User: The target is a PAS domain-containing protein from Emcibacter, possibly just one domain of it.

Target sequence: MFKSPVNLSDIESNVLKELFLYWCKIRGARSIPRRKDFRPIDVPHLLPYIAMVNVEQDTKKYQIRLVGTETAEVTGKSIIGQYLDDIPGMSKSVDRFDWVVKEKLPYLYHGRLSWSEKDFLEYDALGLPFSNDNFAVNIIMAGLVYSFPSETVCEETEASCLWERFGR

Starting nanobody, numbered sequentially along the chain: QVQLQESGGGLVQPGGSLRLSCAASGSISDFDDVGWYRQPPGKQREWVATIIDGVIINYADSVKGRFAISRDNAKNTVYLQMNDLKPEDTAVYYCNAYKDFRQSWGQGTQVTVSS

Backbone model:
């Protein structure tokens, strides 16, 4: 499930709500904040849940620069320095980042971790653009929170039943 | 645009230590991130460690607990302290910096861990 514009009421995770509010705060009157407006010292408790991605302007490729400790539990740290196009299963994430670069807007996404060895998890992703010239998106910060699909258990029909029950 | 120069590589026995240096031509306080990558023989370049905004530090799992990245703003130099070196740490080590939407690479320095 993909949503834009992002409304605070659409965000279920308290961590992602805080991250979205922080992004709104640091951008102020600008349409999107600058990379330098992000100050890790102001939000140390959010850092575990983020990934930061450089948008190469010439190639339109996405290179991973930072992965927080909670995010690394499902991505691994070995992806730092890699390009999203080179990581198997990332085509939908690339499509969403392409959308962010084009529209210069945040998005909210809920889905399954099909691109991770922990593909039994669901996740909420908050995609947040950054721009140093208020024109081109240069950085995308992804906020990521993972959960077990545990609300309803279908002991006979495992994966498909769980996805149908969460219906997102 | 930014010039980076590594030094401190060499031959060392397993269990030994080395400290790599990366000298920058500009102020490293202006960099979004600075890090180290390595290219083992016959393999692709891989990430080792990064320091972001001068405060956020990440390590590859293969080096965590053995390597330490640091920087000295006064000398515009980033360091990689490598302890408990293993044969699999043999590689050309590269400094990488990200500034002004562009990354820059140093020339590399050879580290060889051999008994």
């Amino acid at each position: 499930m993909f949503k834009s514009p992002v409304n605070l009421s659409d965000i279920e995770s308290n961590v992602l709500k805080e991250l979205f509010l922080y992004w709104c705060k640091i951008r102020g009157a600008r349409s999107i904040p600058r990379r330098k407006d992000f100050r890790p010292i102001d939000v140390p408790h959010l850092l575990p849940y983020i990934a930061m991605v450089n948008v190469e302007q010439d190639t339109k490729k996405y290179q991973i620069r930072l992965v927080g400790t909670e995010t690394a539990e499902v991505t691994g740290k070995s992806i730092i320095g890699q390009y999203l196009d080179d990581i198997p299963g990332m085509s939908k994430s690339v499509d969403r980042f392409d959308w962010v670069v084009k529209e210069k807007l945040p998005y909210l996404y809920h889905g399954r971790l099909s691109w991770s060895e922990k593909d039994f998890l669901e996740y909420d992703a908050l995609g947040l653009p950054f721009s140093n010239d208020n024109f081109a998106v240069n950085i995308i910060m992804a906020g990521l929170v993972y959960s077990f699909p545990s609300e309803t258990v279908c002991e006979e029909t495992e994966a498909s039943c769980l996805w149908e029950r969460f219906g997102r | 645009q930014v010039q980076l120069q590594e030094s401190g590589g060499g031959l060392v026995q397993p269990g030994g230590s080395l400290r790599l240096s990366c000298a920058a031509s500009g102020s490293i306080s202006d960099f979004d991130d600075v890090g180290w990558y390595r290219q083992p023989p016959g393999k692709q370049r891989e990430w080792v460690a990064t320091i972001i905004d001068g405060v956020i530090i990440n390590y590859a799992d293969s080096v965590k607990g053995r390597f330490a990245i640091s920087r000295d703003n006064a000398k515009n130099t980033v360091y990689l302290q490598m302890n408990d070196l293993k044969p699999e740490d043999t590689a050309v080590y590269y400094c990488n910096a990200y500034k002004d939407f562009r990354q820059s690479w140093g020339q590399g320095t050879q580290v060889t861990v051999s008994s």

Reply: All structures and binding outcomes here come from prediction, not measurement.

User: The first candidate is D53->E + I56->M + N96->E + F101->L. Binder D53 forms a salt bridge with target R35, I56 touches P40, L47 and L66, N96 hydrogen-bonds to R65, and F101 meets N132 and N138.

Reply: It scores far below the start. No reliable pose emerges, and no single substitution can be blamed.

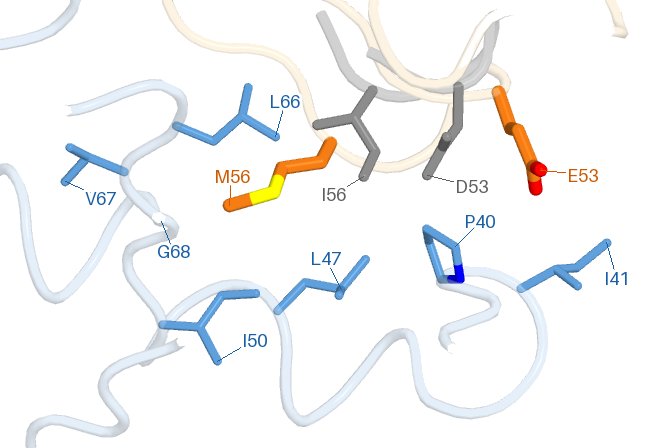
I56->M and D53->E near target P40, L47 and L66, with old side chains gray, new ones orange and target residues blue. The close-ups each come from a single predicted structure, whose polar contacts are dashed; the text counts only contacts that most of the models share.

User: What about D53->E + Y98->L? Binder Y98 hydrogen-bonds to target N54 and rests against R65.

Reply: Predicted binding is reduced, and the pose is uncertain. Glutamate may overreach R35, or leucine may miss tyrosine's hydrogen bond.

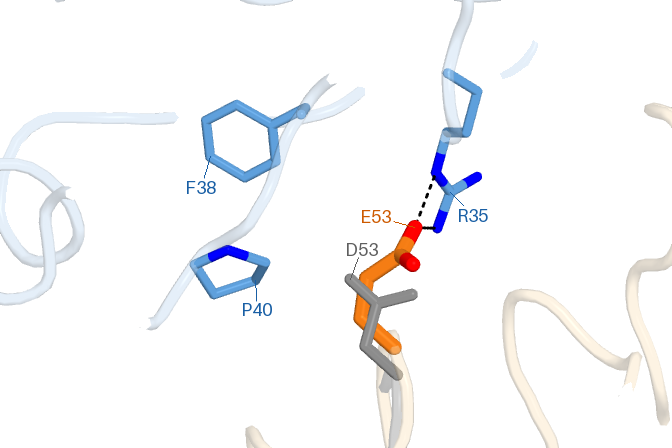
D53->E beside target R35, F38 and P40.

User: And S29->A + R102->K? Neither binder residue steadily touches the target.

Reply: This scores above the start and becomes the running best. Neither replacement makes steady contact, so the contacts don't explain the gain.

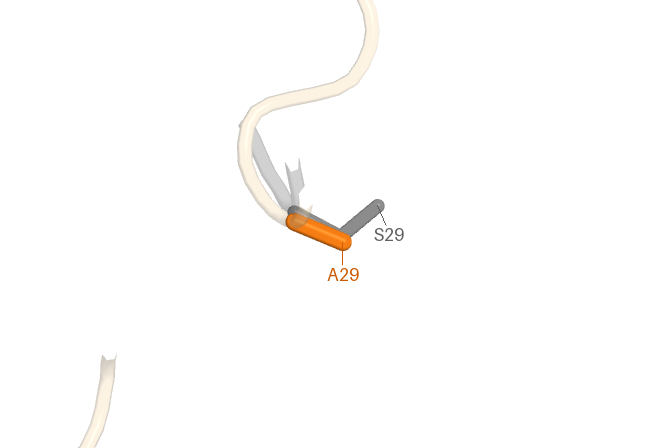
S29->A, with no target residue close enough to draw.

User: Next is Y98->T + Q103->Y, in CDR3. Y98 lies against target N54 and R65, while Q103 hydrogen-bonds to Q63 and R65.

Reply: The calculation strongly disfavors it and finds no dependable pose. Either substitution could disturb the polar network around R65.

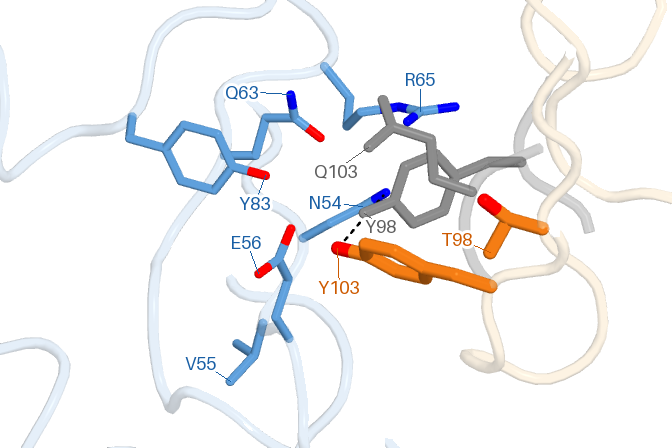
Q103->Y and Y98->T near target N54, Q63 and R65.

User: How does D33->K + I52->W + N58->I + Y59->E fare? Binder D33 pairs with target R65 and I52 touches L66. N58 grazes L66, V67 and I80, and Y59 brushes K77.

Reply: It scores far below the running best, without a trustworthy pose. Lysine facing positive R65 is one plausible cause among several.

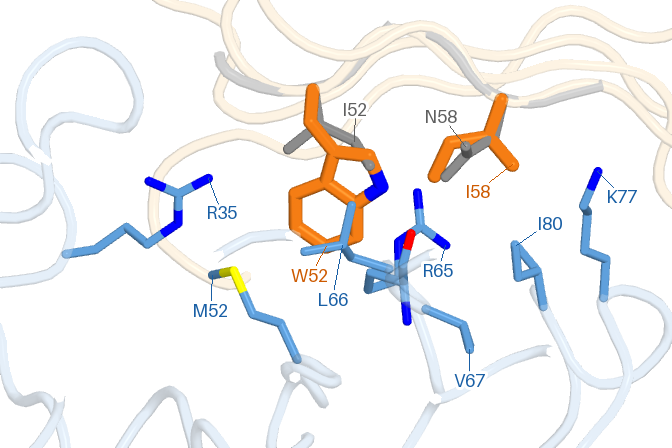
I52->W and N58->I, overlaid on the earlier pose, near target L66, V67 and K77.

User: And D33->N + D53->W? These binder aspartates pair with target R65 and R35, respectively.

Reply: Predicted binding is sharply reduced, with no settled pose. Removing the negative partners of both arginines is the likely reason.

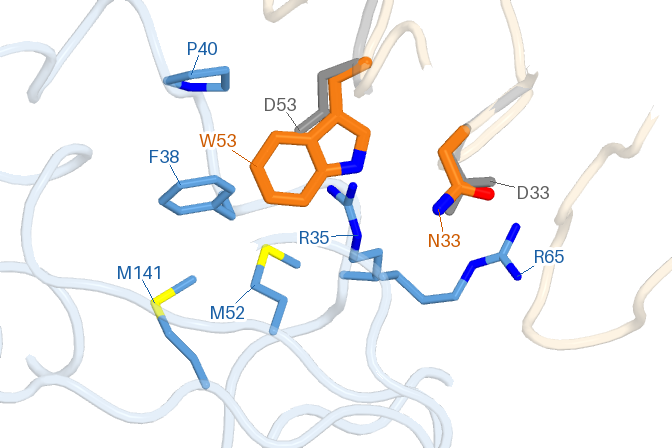
D53->W and D33->N, overlaid on the earlier pose, near target R35 and R65.

User: What about Y59->L, in CDR2, where the tyrosine only brushes target K77?

Reply: It is predicted to be helpful and joins the running best. L59 hydrogen-bonds to K77 through its backbone, so leucine may help by letting the main chain settle.

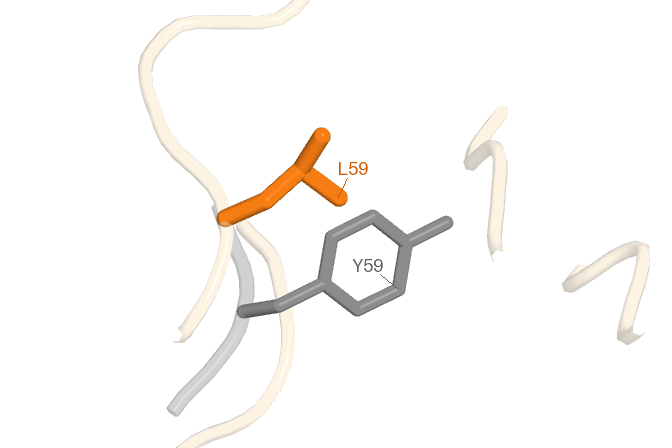
Y59->L, with no target residue near enough to show.

User: And D53->S? The aspartate pairs with target R35 and touches P40.

Reply: This is predicted to be very harmful, leaving no convincing pose. Serine is short and neutral, which suggests that the salt bridge anchors the binder.

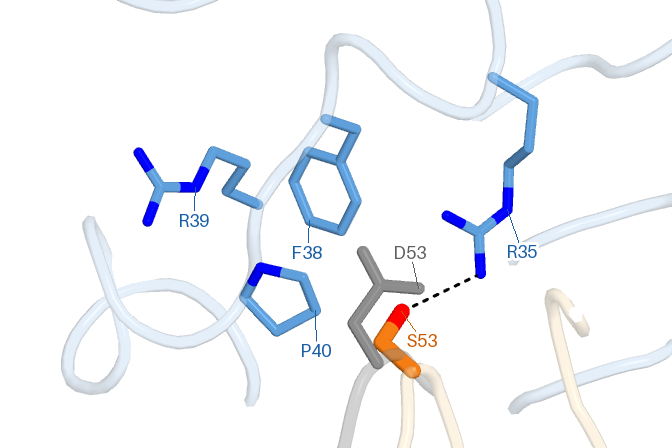
D53->S beside target R35, F38 and P40.

User: Next is D53->N + F101->W. Besides D53's pairing with target R35, binder F101 shares a backbone hydrogen bond with Q57 and touches A136 and N138.

Reply: It is predicted to bind much worse, and its placement is unresolved. Asparagine keeps aspartate's shape without its charge, though tryptophan's bulk could also matter.

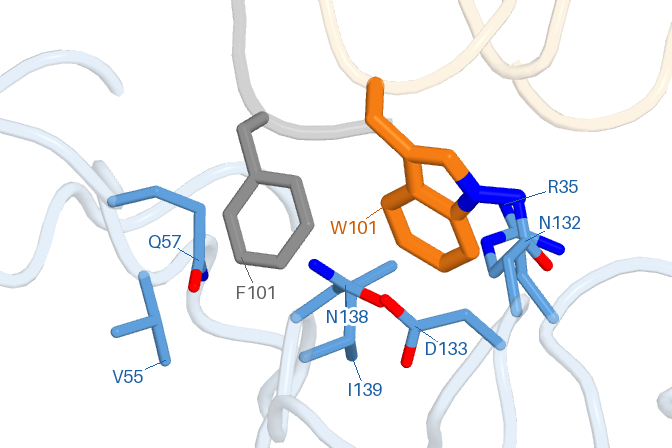
F101->W near target Q57, N132 and N138.

User: What does I52->F do? This CDR2 isoleucine touches target P40 and L66.

Reply: Predicted binding is improved, giving a new running best. F52 keeps those contacts and adds R35, F38, L47, M52 and M141, apparently filling a largely hydrophobic pocket. Binder D32 trades its backbone hydrogen bond to R35 for a salt bridge.

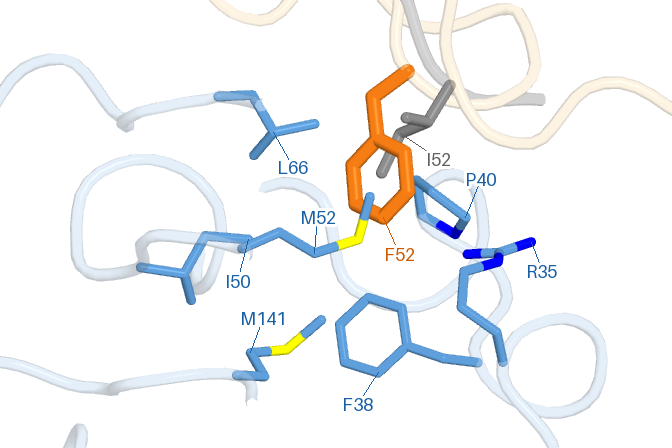
I52->F among target F38, P40, M52, L66 and M141.

User: And F52->Y, adding a hydroxyl to the ring in that pocket?

Reply: It scores below the running best. Y52 hydrogen-bonds to target R35 but loses F38, P40, L47 and M141. The hydroxyl probably suits the greasy pocket poorly and shifts the ring.

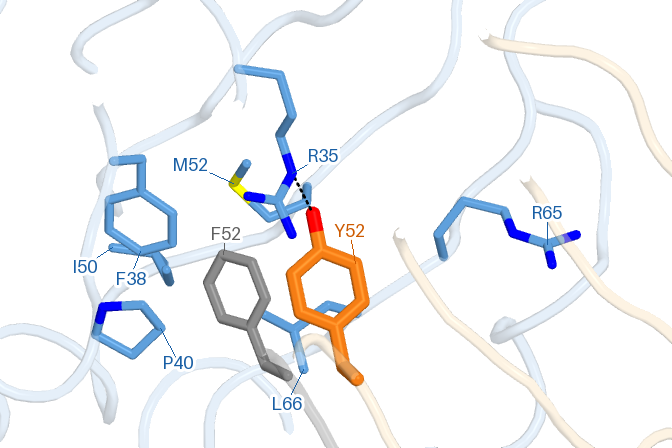
F52->Y near target R35, F38 and L66.

User: Consider D32->W + V55->Y + I57->L + F101->A. Binder D32 pairs with target R35 and K36. V55 touches P40, I41 and L47, I57 meets L47, L66 and G68, and F101 contacts N138.

Reply: It is heavily disfavored by the calculation, with no credible pose. Lost salt bridges or crowding by the new rings could be responsible.

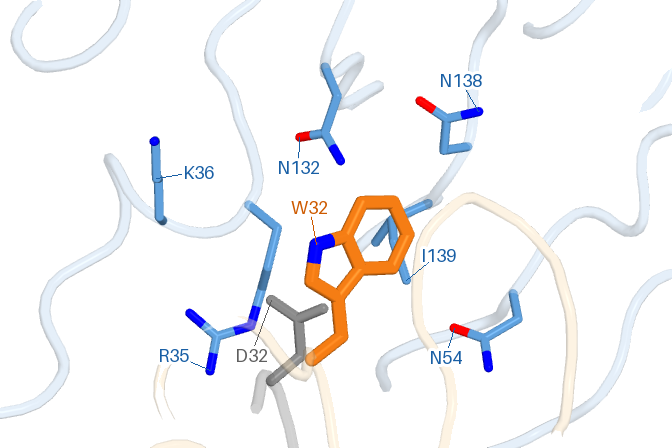
D32->W near target R35, K36 and I139.

User: And D30->E + A97->V? Binder D30's backbone hydrogen-bonds to target K36, and A97 grazes R65.

Reply: Predicted binding is greatly reduced. Neither new residue holds a steady contact, and binder D33 and N58 lose packing against R65 and T69. The loops may shift, but the contacts hardly explain so large a drop.

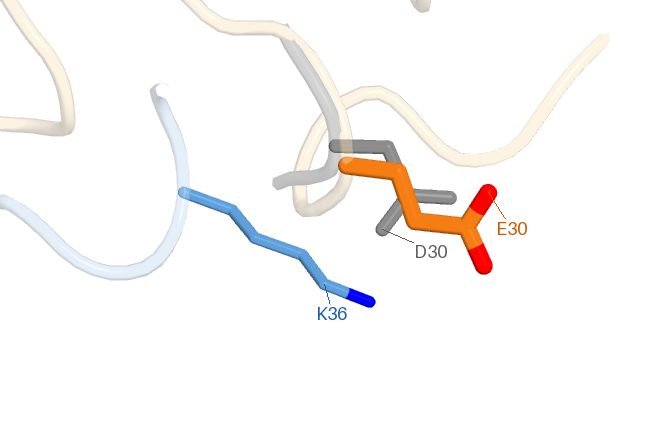
D30->E near target K36.

User: What about L59->K + Y98->R? L59's backbone bonds to target K77, while Y98 hydrogen-bonds to N54 and touches R65 and I139.

Reply: This scores far below the running best. K59 keeps the backbone bond, and R98 hydrogen-bonds to N54 and Q63 but sits close to positive R65. Repulsion may outweigh those bonds.

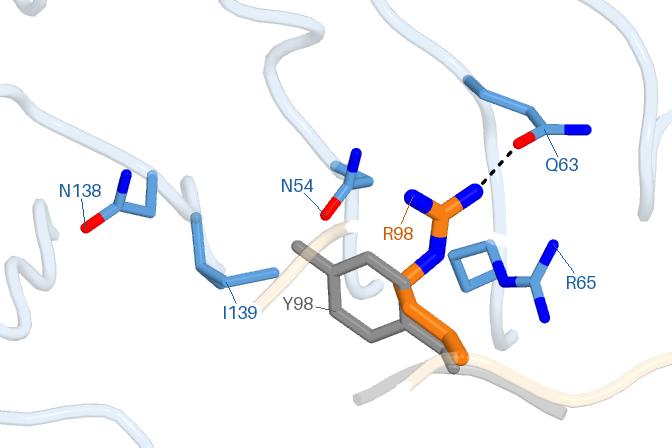
Y98->R near target N54, Q63 and R65.

User: Then F31->L + V55->I + Y98->N + F101->G? Binder F31's backbone bonds to target K36, and V55 touches P40, I41 and L47. Y98 meets N54, R65 and I139, and F101 touches N138.

Reply: The calculation favors it, and all four enter the running best. L31 skims R35, I55 touches only P40, N98 preserves the N54 hydrogen bond, and G101 bonds backbone to backbone with Q57. Binder D32 loses its R35 salt bridge but gains hydrogen bonds to R35 and N132. A less bulky CDR3 may fit more closely, though no substitution is isolated.

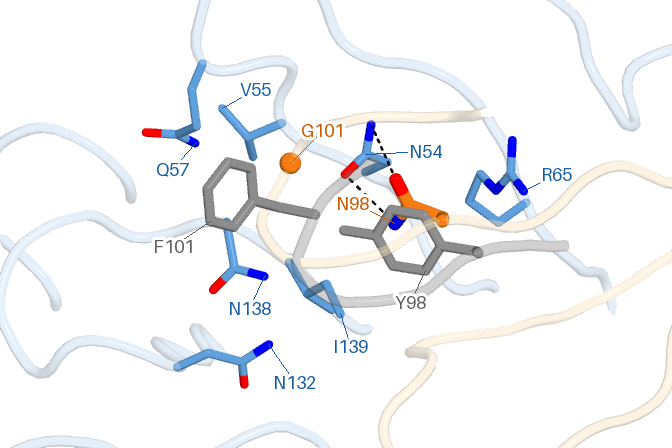
Y98->N and F101->G near target N54, Q57 and R65.

User: And D33->L + F52->I? Binder D33 pairs with target R65 and touches M52, and F52 fills the hydrophobic pocket.

Reply: It is predicted to bind far worse. L33 touches R65 without a salt bridge, and I52 loses F38, L47 and M141. Both losses probably contribute.

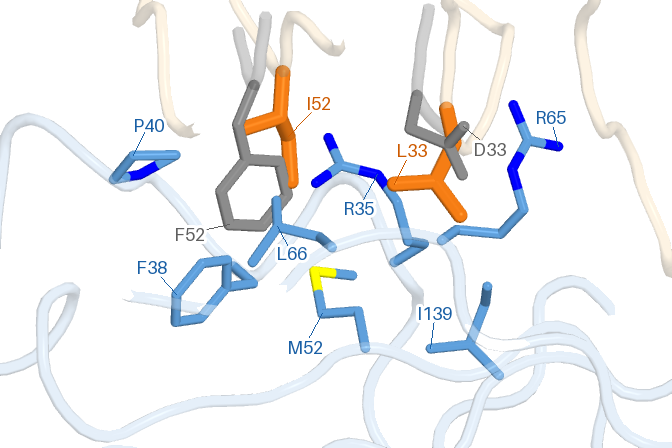
F52->I and D33->L near target F38, M52 and R65.

User: Which design is best overall?

Reply: The one carrying S29->A + F31->L + I52->F + V55->I + Y59->L + Y98->N + F101->G + R102->K. It scores far above the start, with a confidently predicted interface.

Final sequence: QVQLQESGGGLVQPGGSLRLSCAASGSIADLDDVGWYRQPPGKQREWVATIFDGIIINLADSVKGRFAISRDNAKNTVYLQMNDLKPEDTAVYYCNANKDGKQSWGQGTQVTVSS

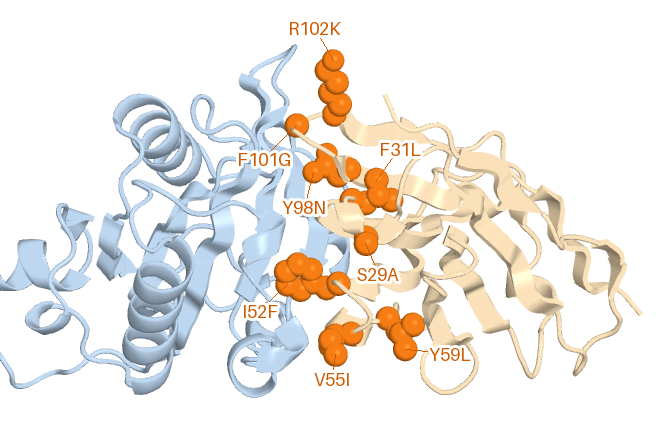
The final complex, target pale blue and binder pale orange, with changed side chains as orange spheres.

User: What does this target want from a binder?

Reply: The predictions favor phenylalanine at binder position 52, against target F38, P40, L47, M52, L66 and M141, with hydrophobic I55 and I57 nearby. They also favor aspartates at 53 and 33, facing target R35 and R65. Every candidate replacing either scores lower, although only D53 is changed alone.

Around this core, the favored design uses neutral polar N96, N98 and Q103 near target N54 and R65, and backbone hydrogen bonds from L59 to target K77 and from G101 to target Q57.

The predictions argue against a hydroxyl on the ring at 52, against losing either aspartate and, less certainly, against positive side chains near target R65.